The target was the CsbD-like domain-containing protein from Nitrococcus mobilis.

Target sequence: MSWNTVQGDWQRHVGQVRILWSRLTEGELQEINGRREKLIDKIHERYQVPKDLADEQVRIFENRFDEPNPKIEREKRGEEIVPGPGKALGSDAGT

Starting nanobody, numbered sequentially along the chain: EVQLVESGGGVVQPGGSLRLSCVASRIPFRLFSMAWYRQTPGNQRDWLATIRFDGSTEYADSVKGRFTVSRDNAKNTVYLQMNSLRPEDTALYYCRDLLAGYWGQGTLVTVSS

The predicted pose of the binder on its target:
Amino acid sequence: MSWNTVQGDWQRHVGQVRILWSRLTEGELQEINGRREKLIDKIHERYQVPKDLADEQVRIFENRFDEPNPKIEREKRGEEIVPGPGKALGSDAGT
Amino acid sequence: EVQLVESGGGVVQPGGSLRLSCVASRIPFRLFSMAWYRQTPGNQRDWLATIRFDGSTEYADSVKGRFTVSRDNAKNTVYLQMNSLRPEDTALYYCRDLLAGYWGQGTLVTVSS
Repeated sequence: MSWNTVQGDWQRHVGQVRILWSRLTEGELQEINGRREKLIDKIHERYQVPKDLADEQVRIFENRFDEPNPKIEREKRGEEIVPGPGKALGSDAGT
Repeated sequence: EVQLVESGGGVVQPGGSLRLSCVASRIPFRLFSMAWYRQTPGNQRDWLATIRFDGSTEYADSVKGRFTVSRDNAKNTVYLQMNSLRPEDTALYYCRDLLAGYWGQGTLVTVSS
């Protein structure tokens, strides 16, 4: 299952999640701890969007892990990270 | 499958302006956060600007004040307005779908006298 991959390595995905949903704080992401429904609940709460919309976003995000695509595979391995809030431009502290 | 097509690149003199477009297809575009990057040969892609599904924006320091990202959900399009262009802005410019992780093919911008 796609989400099992995300949940099993949550710390590697937290950066991407924070870029996509920048209203989620680091503390909230740690509380979520890779649980799909809690992520949906926080998106609903912080963005004031219907849970169905949040669920669709999360489904699209998790589908990245089901499809063999060289650009996506490089991101799964942490080789390419998109800068966002709380990160310096062009900086990647991980590999 | 998501498809992203950039356009609007070209040759412009220093100090000039260009507007890039990125048309997305096969996605519920209103759910997506989009970003612009650029790349010179032999270097990694540099992030420039993000526009999220909620309309929030963020810019790299190197382009802040000169570049503006915007979106038109009715047209499934994100734009990059580039003003006060400099020779160092010469690059291949990419849009990216941050939610699904797909890239466009790029559009070339050359800033040269």

All structures and effects on binding came from computational prediction, not measurement.

## Design 1

Binder Arg52 in CDR2 went to Ser, and Arg96 in CDR3 to Leu. Arg52 had touched target Ser22 and hydrogen-bonded to the Ile19 backbone; Arg96 had formed a salt bridge with target Glu75, near the like-charged Arg64. In the model, the pair appeared to compromise binding. Neither new residue held a contact, probably for lack of arginine's reach and charge.

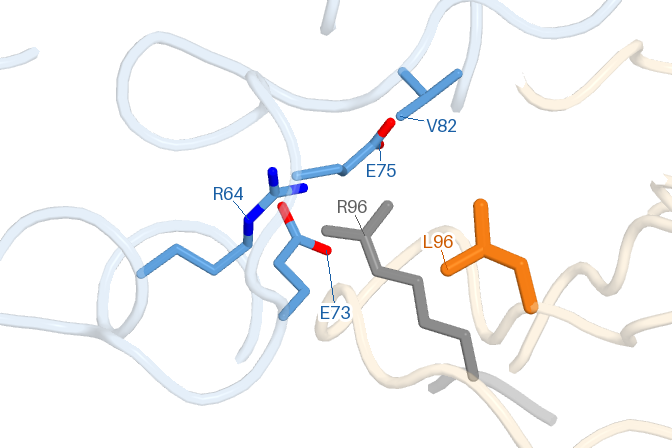
Arg96 to Leu near target Arg64 and Glu75, with the old side chain gray, the new one orange and target residues blue. Only one of the repeated predictions is pictured each time, with dashes for its possible hydrogen bonds; the text follows the consensus of the predictions, so the two can differ.

## Design 2

Binder Ser33 in CDR1, which grazed target Leu20, went to Asp. Leu98 in CDR3, whose backbone hydrogen-bonded to target Arg64, went to Phe. Predicted binding suffered badly, and no reliable complex emerged. Either charge beside a hydrophobic residue or the added bulk could have been responsible.

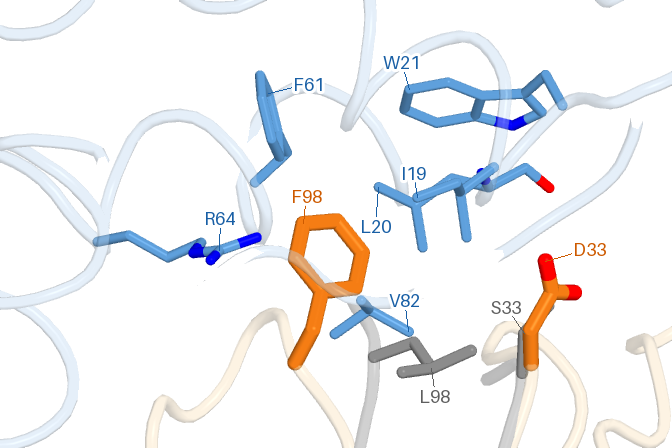
Ser33 to Asp and Leu98 to Phe, overlaid on the earlier pose near target Leu20 and Arg64.

## Design 3

Binder Gly101 in CDR3, lightly touching target Arg64, Ile72 and Glu75, went to Tyr. Modeling suggested that the binder lost affinity. The tyrosine hydrogen-bonded to target Arg64 and met Ile72 and Lys76, but the binder moved and its Glu58 left target Pro85. The new contacts apparently did not repay that rearrangement.

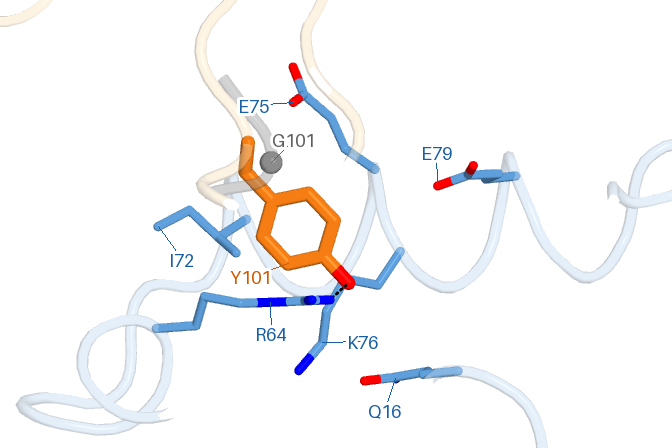
Gly101 to Tyr among target Arg64, Ile72 and Lys76.

## Design 4

Binder Arg52, beside target Ile19 and Ser22, went to Gln, and Tyr102 in CDR3, against target Asn69 and Ile72, went to Arg. These replacements appeared to weaken predicted binding. Gln52 hydrogen-bonded to both of its target neighbors, while Arg102 found no lasting partner. Losing the ring may have mattered, though neither replacement was tried alone.

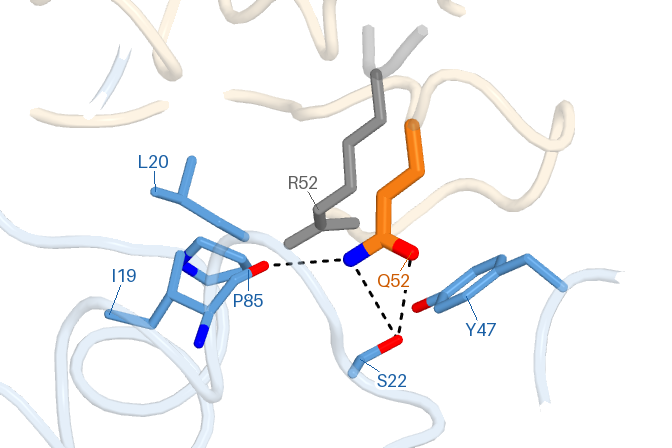
Arg52 to Gln beside target Ile19 and Ser22.

## Design 5

Binder Glu58 in CDR2, resting against target Gly84 and Pro85, went to Tyr. Computed binding suffered greatly, with no dependable placement of the binder. A rigid ring may have been too bulky beside this target loop.

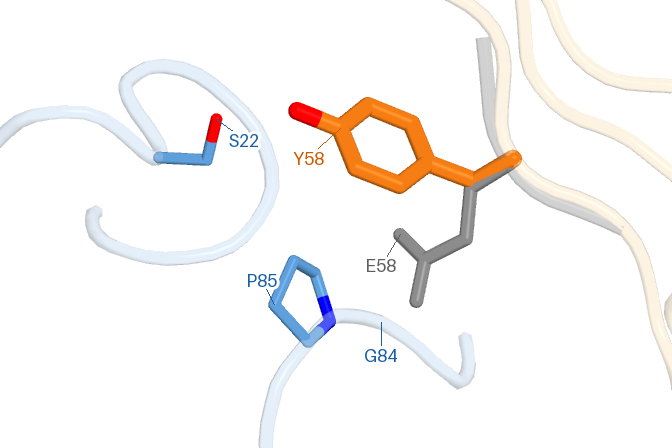
Glu58 to Tyr, overlaid on the earlier pose near target Gly84 and Pro85.

## Design 6

Binder Leu31 in CDR1 went to Arg, and Leu99 in CDR3 to Ile. Leu31 had touched target Leu53 and Glu56, with a backbone hydrogen bond to Gln57. Leu99 had nestled among target Leu20, Trp21, Gln57, Ile60 and Phe61. Modeling suggested a large loss of affinity, and the complex became uncertain. Charge at 31 or altered branching at 99 could each have spoiled hydrophobic packing.

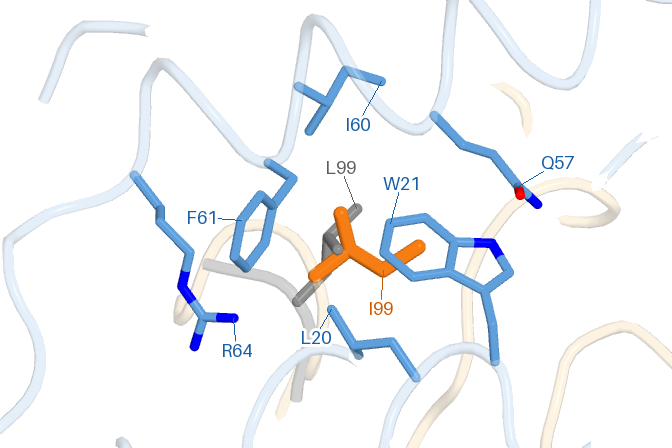
Leu99 to Ile among target Leu20, Trp21, Ile60 and Phe61.

## Design 7

Binder Leu99, in that largely hydrophobic pocket, went to Tyr on its own. This appeared to compromise modeled binding severely, leaving no trustworthy pose. The pocket likely could not accommodate a larger ring with a polar tip.

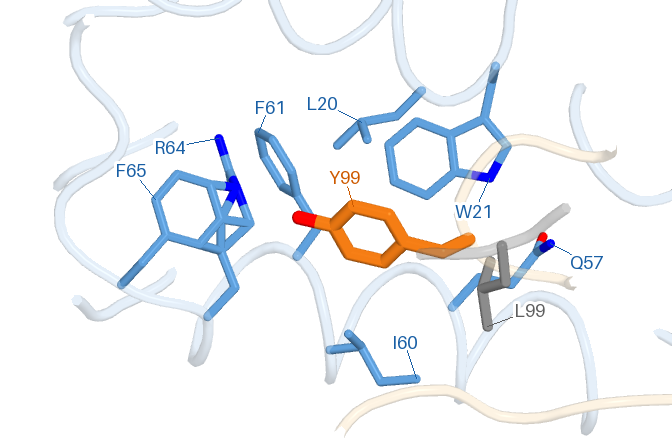
Leu99 to Tyr near target Leu20, Trp21, Ile60 and Phe61.

## Design 8

Binder Phe53 in CDR2, lying against target Trp21, Tyr47 and Gln57, went to Val, while Leu98, by target Arg64, went to Trp. Predicted binding suffered heavily, and the model could not place the binder reliably. Lost aromatic packing at 53, crowding at 98, or both could explain it.

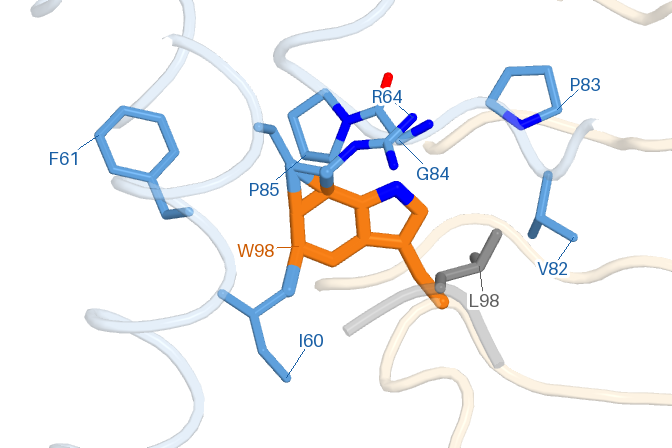
Leu98 to Trp near target Arg64, Val82 and Pro83.

## Design 9

Binder Phe32 in CDR1, touching target Ile60, went to Ser, and the pocket residue Leu99 went to Val. The binder lost affinity, according to the model. Ser32 made no stable contact, although binder Pro28 now reached target Ile60. Val99 kept target Gln57, Ile60 and Phe61 but fell short of Leu20 and Trp21. Both smaller side chains plausibly left gaps.

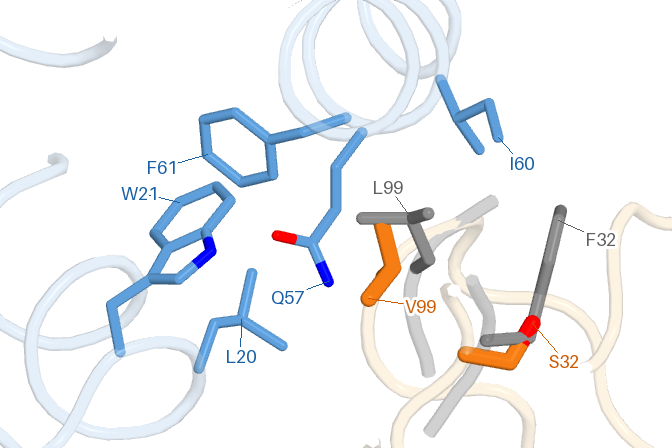
Phe32 to Ser and Leu99 to Val near target Trp21, Ile60 and Phe61.

## Design 10

Binder Pro28 in CDR1, which had no regular target partner, went to Val, and Leu31, against target Leu53 and Glu56, went to Ile. The pair appeared to boost predicted binding, and this became the working design.

Val28 remained out of contact. Ile31 kept the old interactions and also leaned against target Gln57. As the binder resettled, its Glu58 lost target Pro85 and its Tyr102 lost target Ile72. A closer fit to the helix or a loop freed from proline might have helped; the two were not separated.

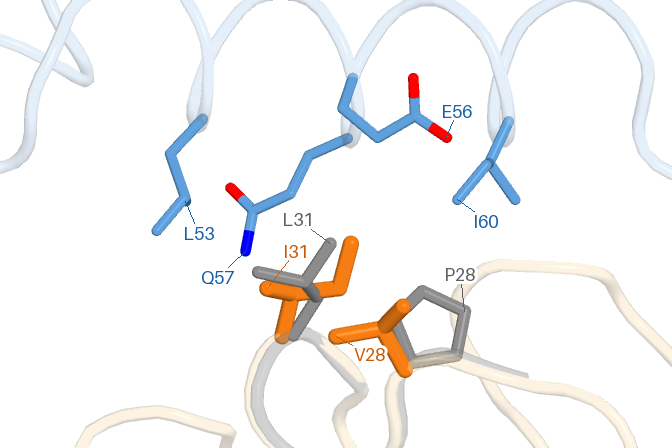
Pro28 to Val and Leu31 to Ile near target Leu53, Glu56 and Gln57, with the old binder overlaid on the new pose.

## Design 11

Binder Ile31, against target Leu53, Glu56 and Gln57, went back to Leu, and Ser33, at the edge of target Leu20, also went to Leu. Modeled binding suffered sharply, with no convincing complex. Since the starting binder had tolerated Leu31, crowding at 33 was the likelier cause.

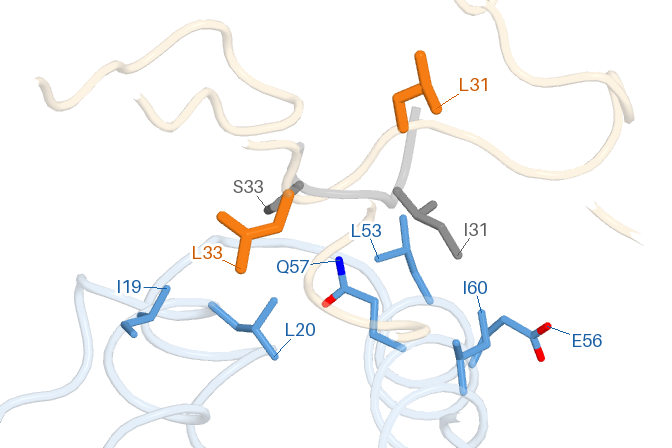
Ile31 to Leu and Ser33 to Leu, overlaid on the earlier pose near target Leu20, Leu53 and Gln57.

## Design 12

Binder Ile31, on the same helical patch, again went to Leu, this time with Phe32, beside target Ile60, going to Tyr. Modeling suggested that the binder retained about the same affinity, and the working design stood. Both residues preserved their predecessors' contacts, and binder Glu58 regained target Pro85. Similar shapes apparently served similarly, which supported blaming Leu33 in the previous design.

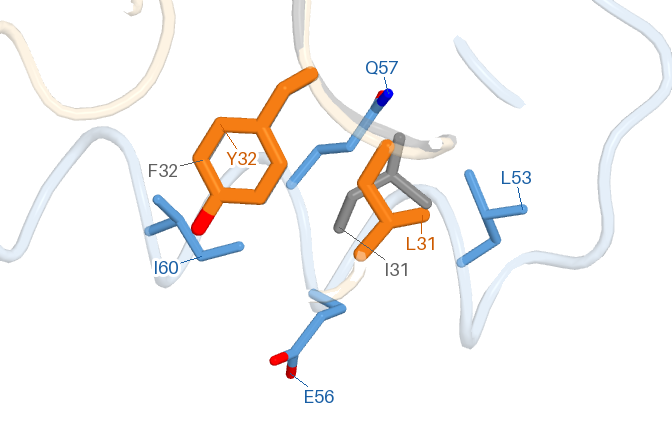
Ile31 to Leu and Phe32 to Tyr near target Leu53, Gln57 and Ile60, with the old binder overlaid on the new pose.

## Design 13

Binder Asp54 in CDR2, which formed a salt bridge with target Arg23 and touched Tyr47, went to Phe, and the pocket residue Leu99 went to Tyr. The combination appeared very damaging to predicted binding and gave no credible pose. Tyr99 alone had already done as much, so the cost of removing the salt bridge remained unknown.

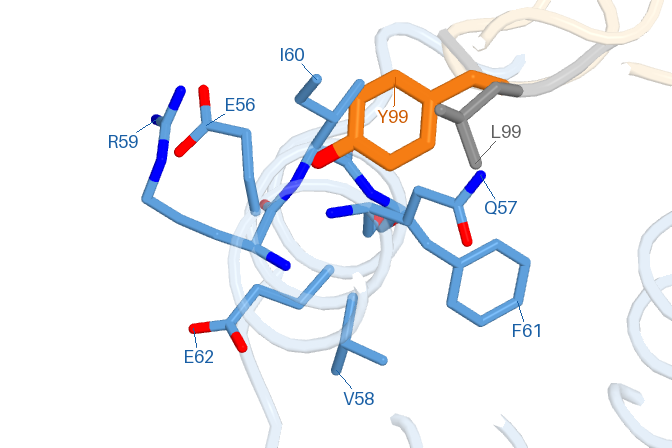
Leu99 to Tyr, overlaid on the earlier pose near target Gln57, Ile60 and Phe61.

## Design 14

Binder Phe32, against target Ile60, went to His. Computed binding improved, and His32 joined Val28 and Ile31 in the working design. The histidine still touched target Ile60, while a change in seating brought binder Arg96 against target Ile81. A smaller, more polar ring may have allowed that adjustment, but its own contacts did not explain the gain.

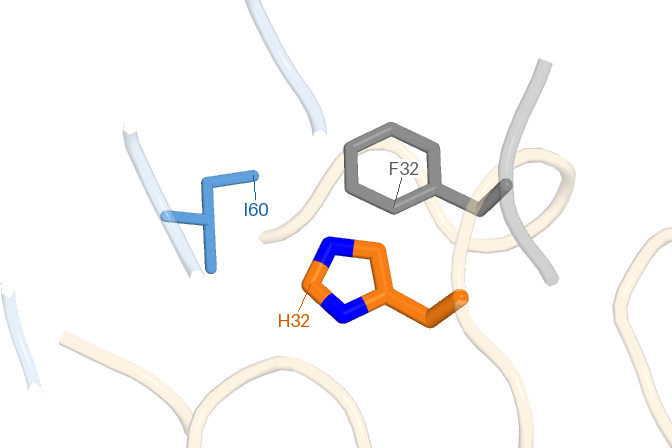
Phe32 to His beside target Ile60.

## Design 15

Binder Leu98, now touching target Pro83 as well as hydrogen-bonding through its backbone to Arg64, went to Glu. The modeled binder roughly retained its affinity, and the replacement was not kept. Glu98 only brushed target Leu20 and Arg64, and binder Arg96 lost target Ile81. Attraction to the positive Arg64 may have offset those losses, though no salt bridge appeared.

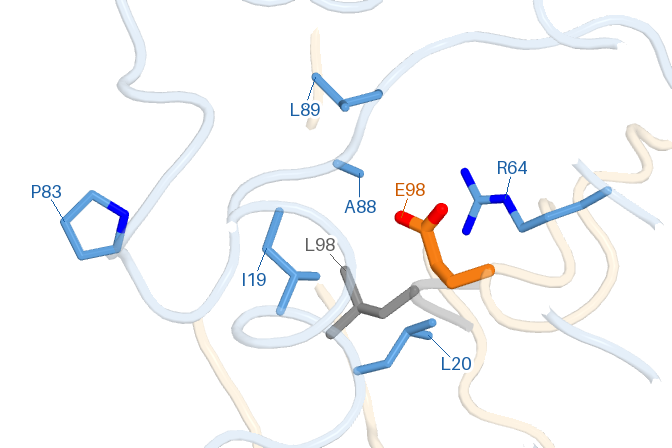
Leu98 to Glu near target Leu20, Arg64 and Pro83.

## Design 16

Binder Ala100 in CDR3, in slight contact with target Ile60 and Arg64, went to Leu. This appeared to compromise predicted binding greatly. Leu100 met target Ile60 and formed a backbone hydrogen bond with Phe65, but binder Trp47 lost target Pro83 and binder Arg96 lost target Ile81. The extra bulk probably levered the binder off that target loop.

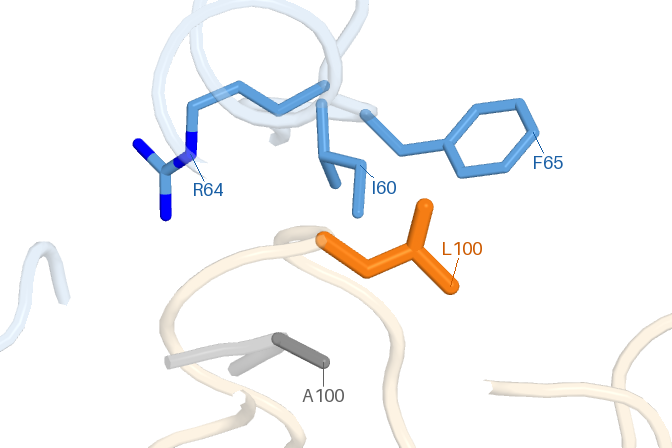
Ala100 to Leu near target Ile60, Arg64 and Phe65.

## Design 17

Binder Glu58, in contact with target Pro85, went to Asp, and the pocket residue Leu99 went to Gly. Binding suffered severely in the prediction. Asp58 held no contact and Gly99 merely skimmed the pocket, while binder Arg96 lost target Ile81 and binder Leu98 lost its hydrogen bond to target Arg64. The emptied pocket was the likely main cause, though the shorter acid could have contributed.

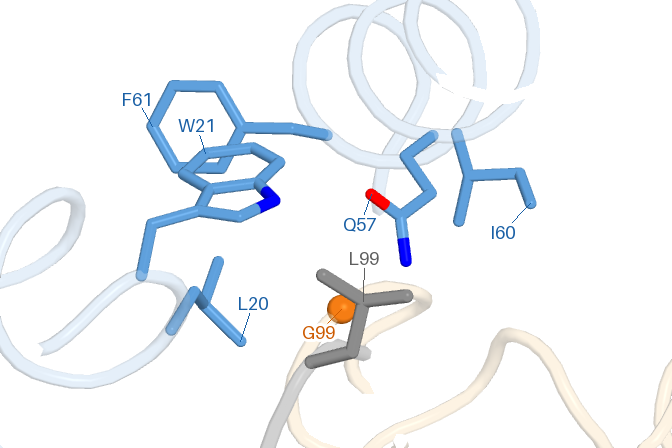
Leu99 to Gly among target Leu20, Trp21, Ile60 and Phe61.

## What the predictions favored

The best was design 14, carrying Pro28 to Val, Leu31 to Ile and Phe32 to His. It gave a confidently modeled interface and far better predicted binding than the start.

Final sequence: EVQLVESGGGVVQPGGSLRLSCVASRIVFRIHSMAWYRQTPGNQRDWLATIRFDGSTEYADSVKGRFTVSRDNAKNTVYLQMNSLRPEDTALYYCRDLLAGYWGQGTLVTVSS

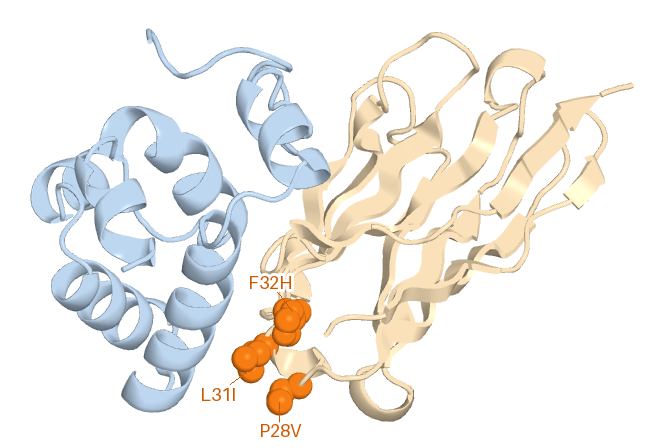
The final complex, with the target pale blue, the binder pale orange and the replaced side chains as orange spheres.

The predictions favored leucine at binder position 99, filling the pocket formed by target Leu20, Trp21, Gln57, Ile60 and Phe61; every design that replaced it fared worse. Along the target helix from Leu53 to Ile60, they favored Ile or Leu at binder 31 and a ring at 32, with His preferred to Phe.

In CDR2, the best design kept aromatic Phe53 against target Trp21 and Tyr47, acidic Asp54 opposite target Arg23, and Arg52 donating a hydrogen bond to the target's Ile19 backbone. Binder Arg96 paired with target Glu75, and joined binder Tyr37, Trp47, Glu58 and Leu98 in holding the target loop from Ile81 to Pro85. Most of these residues were never replaced alone, so their individual worth was uncertain.

The predictions argued against added bulk at binder 58, 100 and 101, and probably at 33, and against resizing the side chain at 99. Extra local contacts did not pay when they came with a poorer fit elsewhere.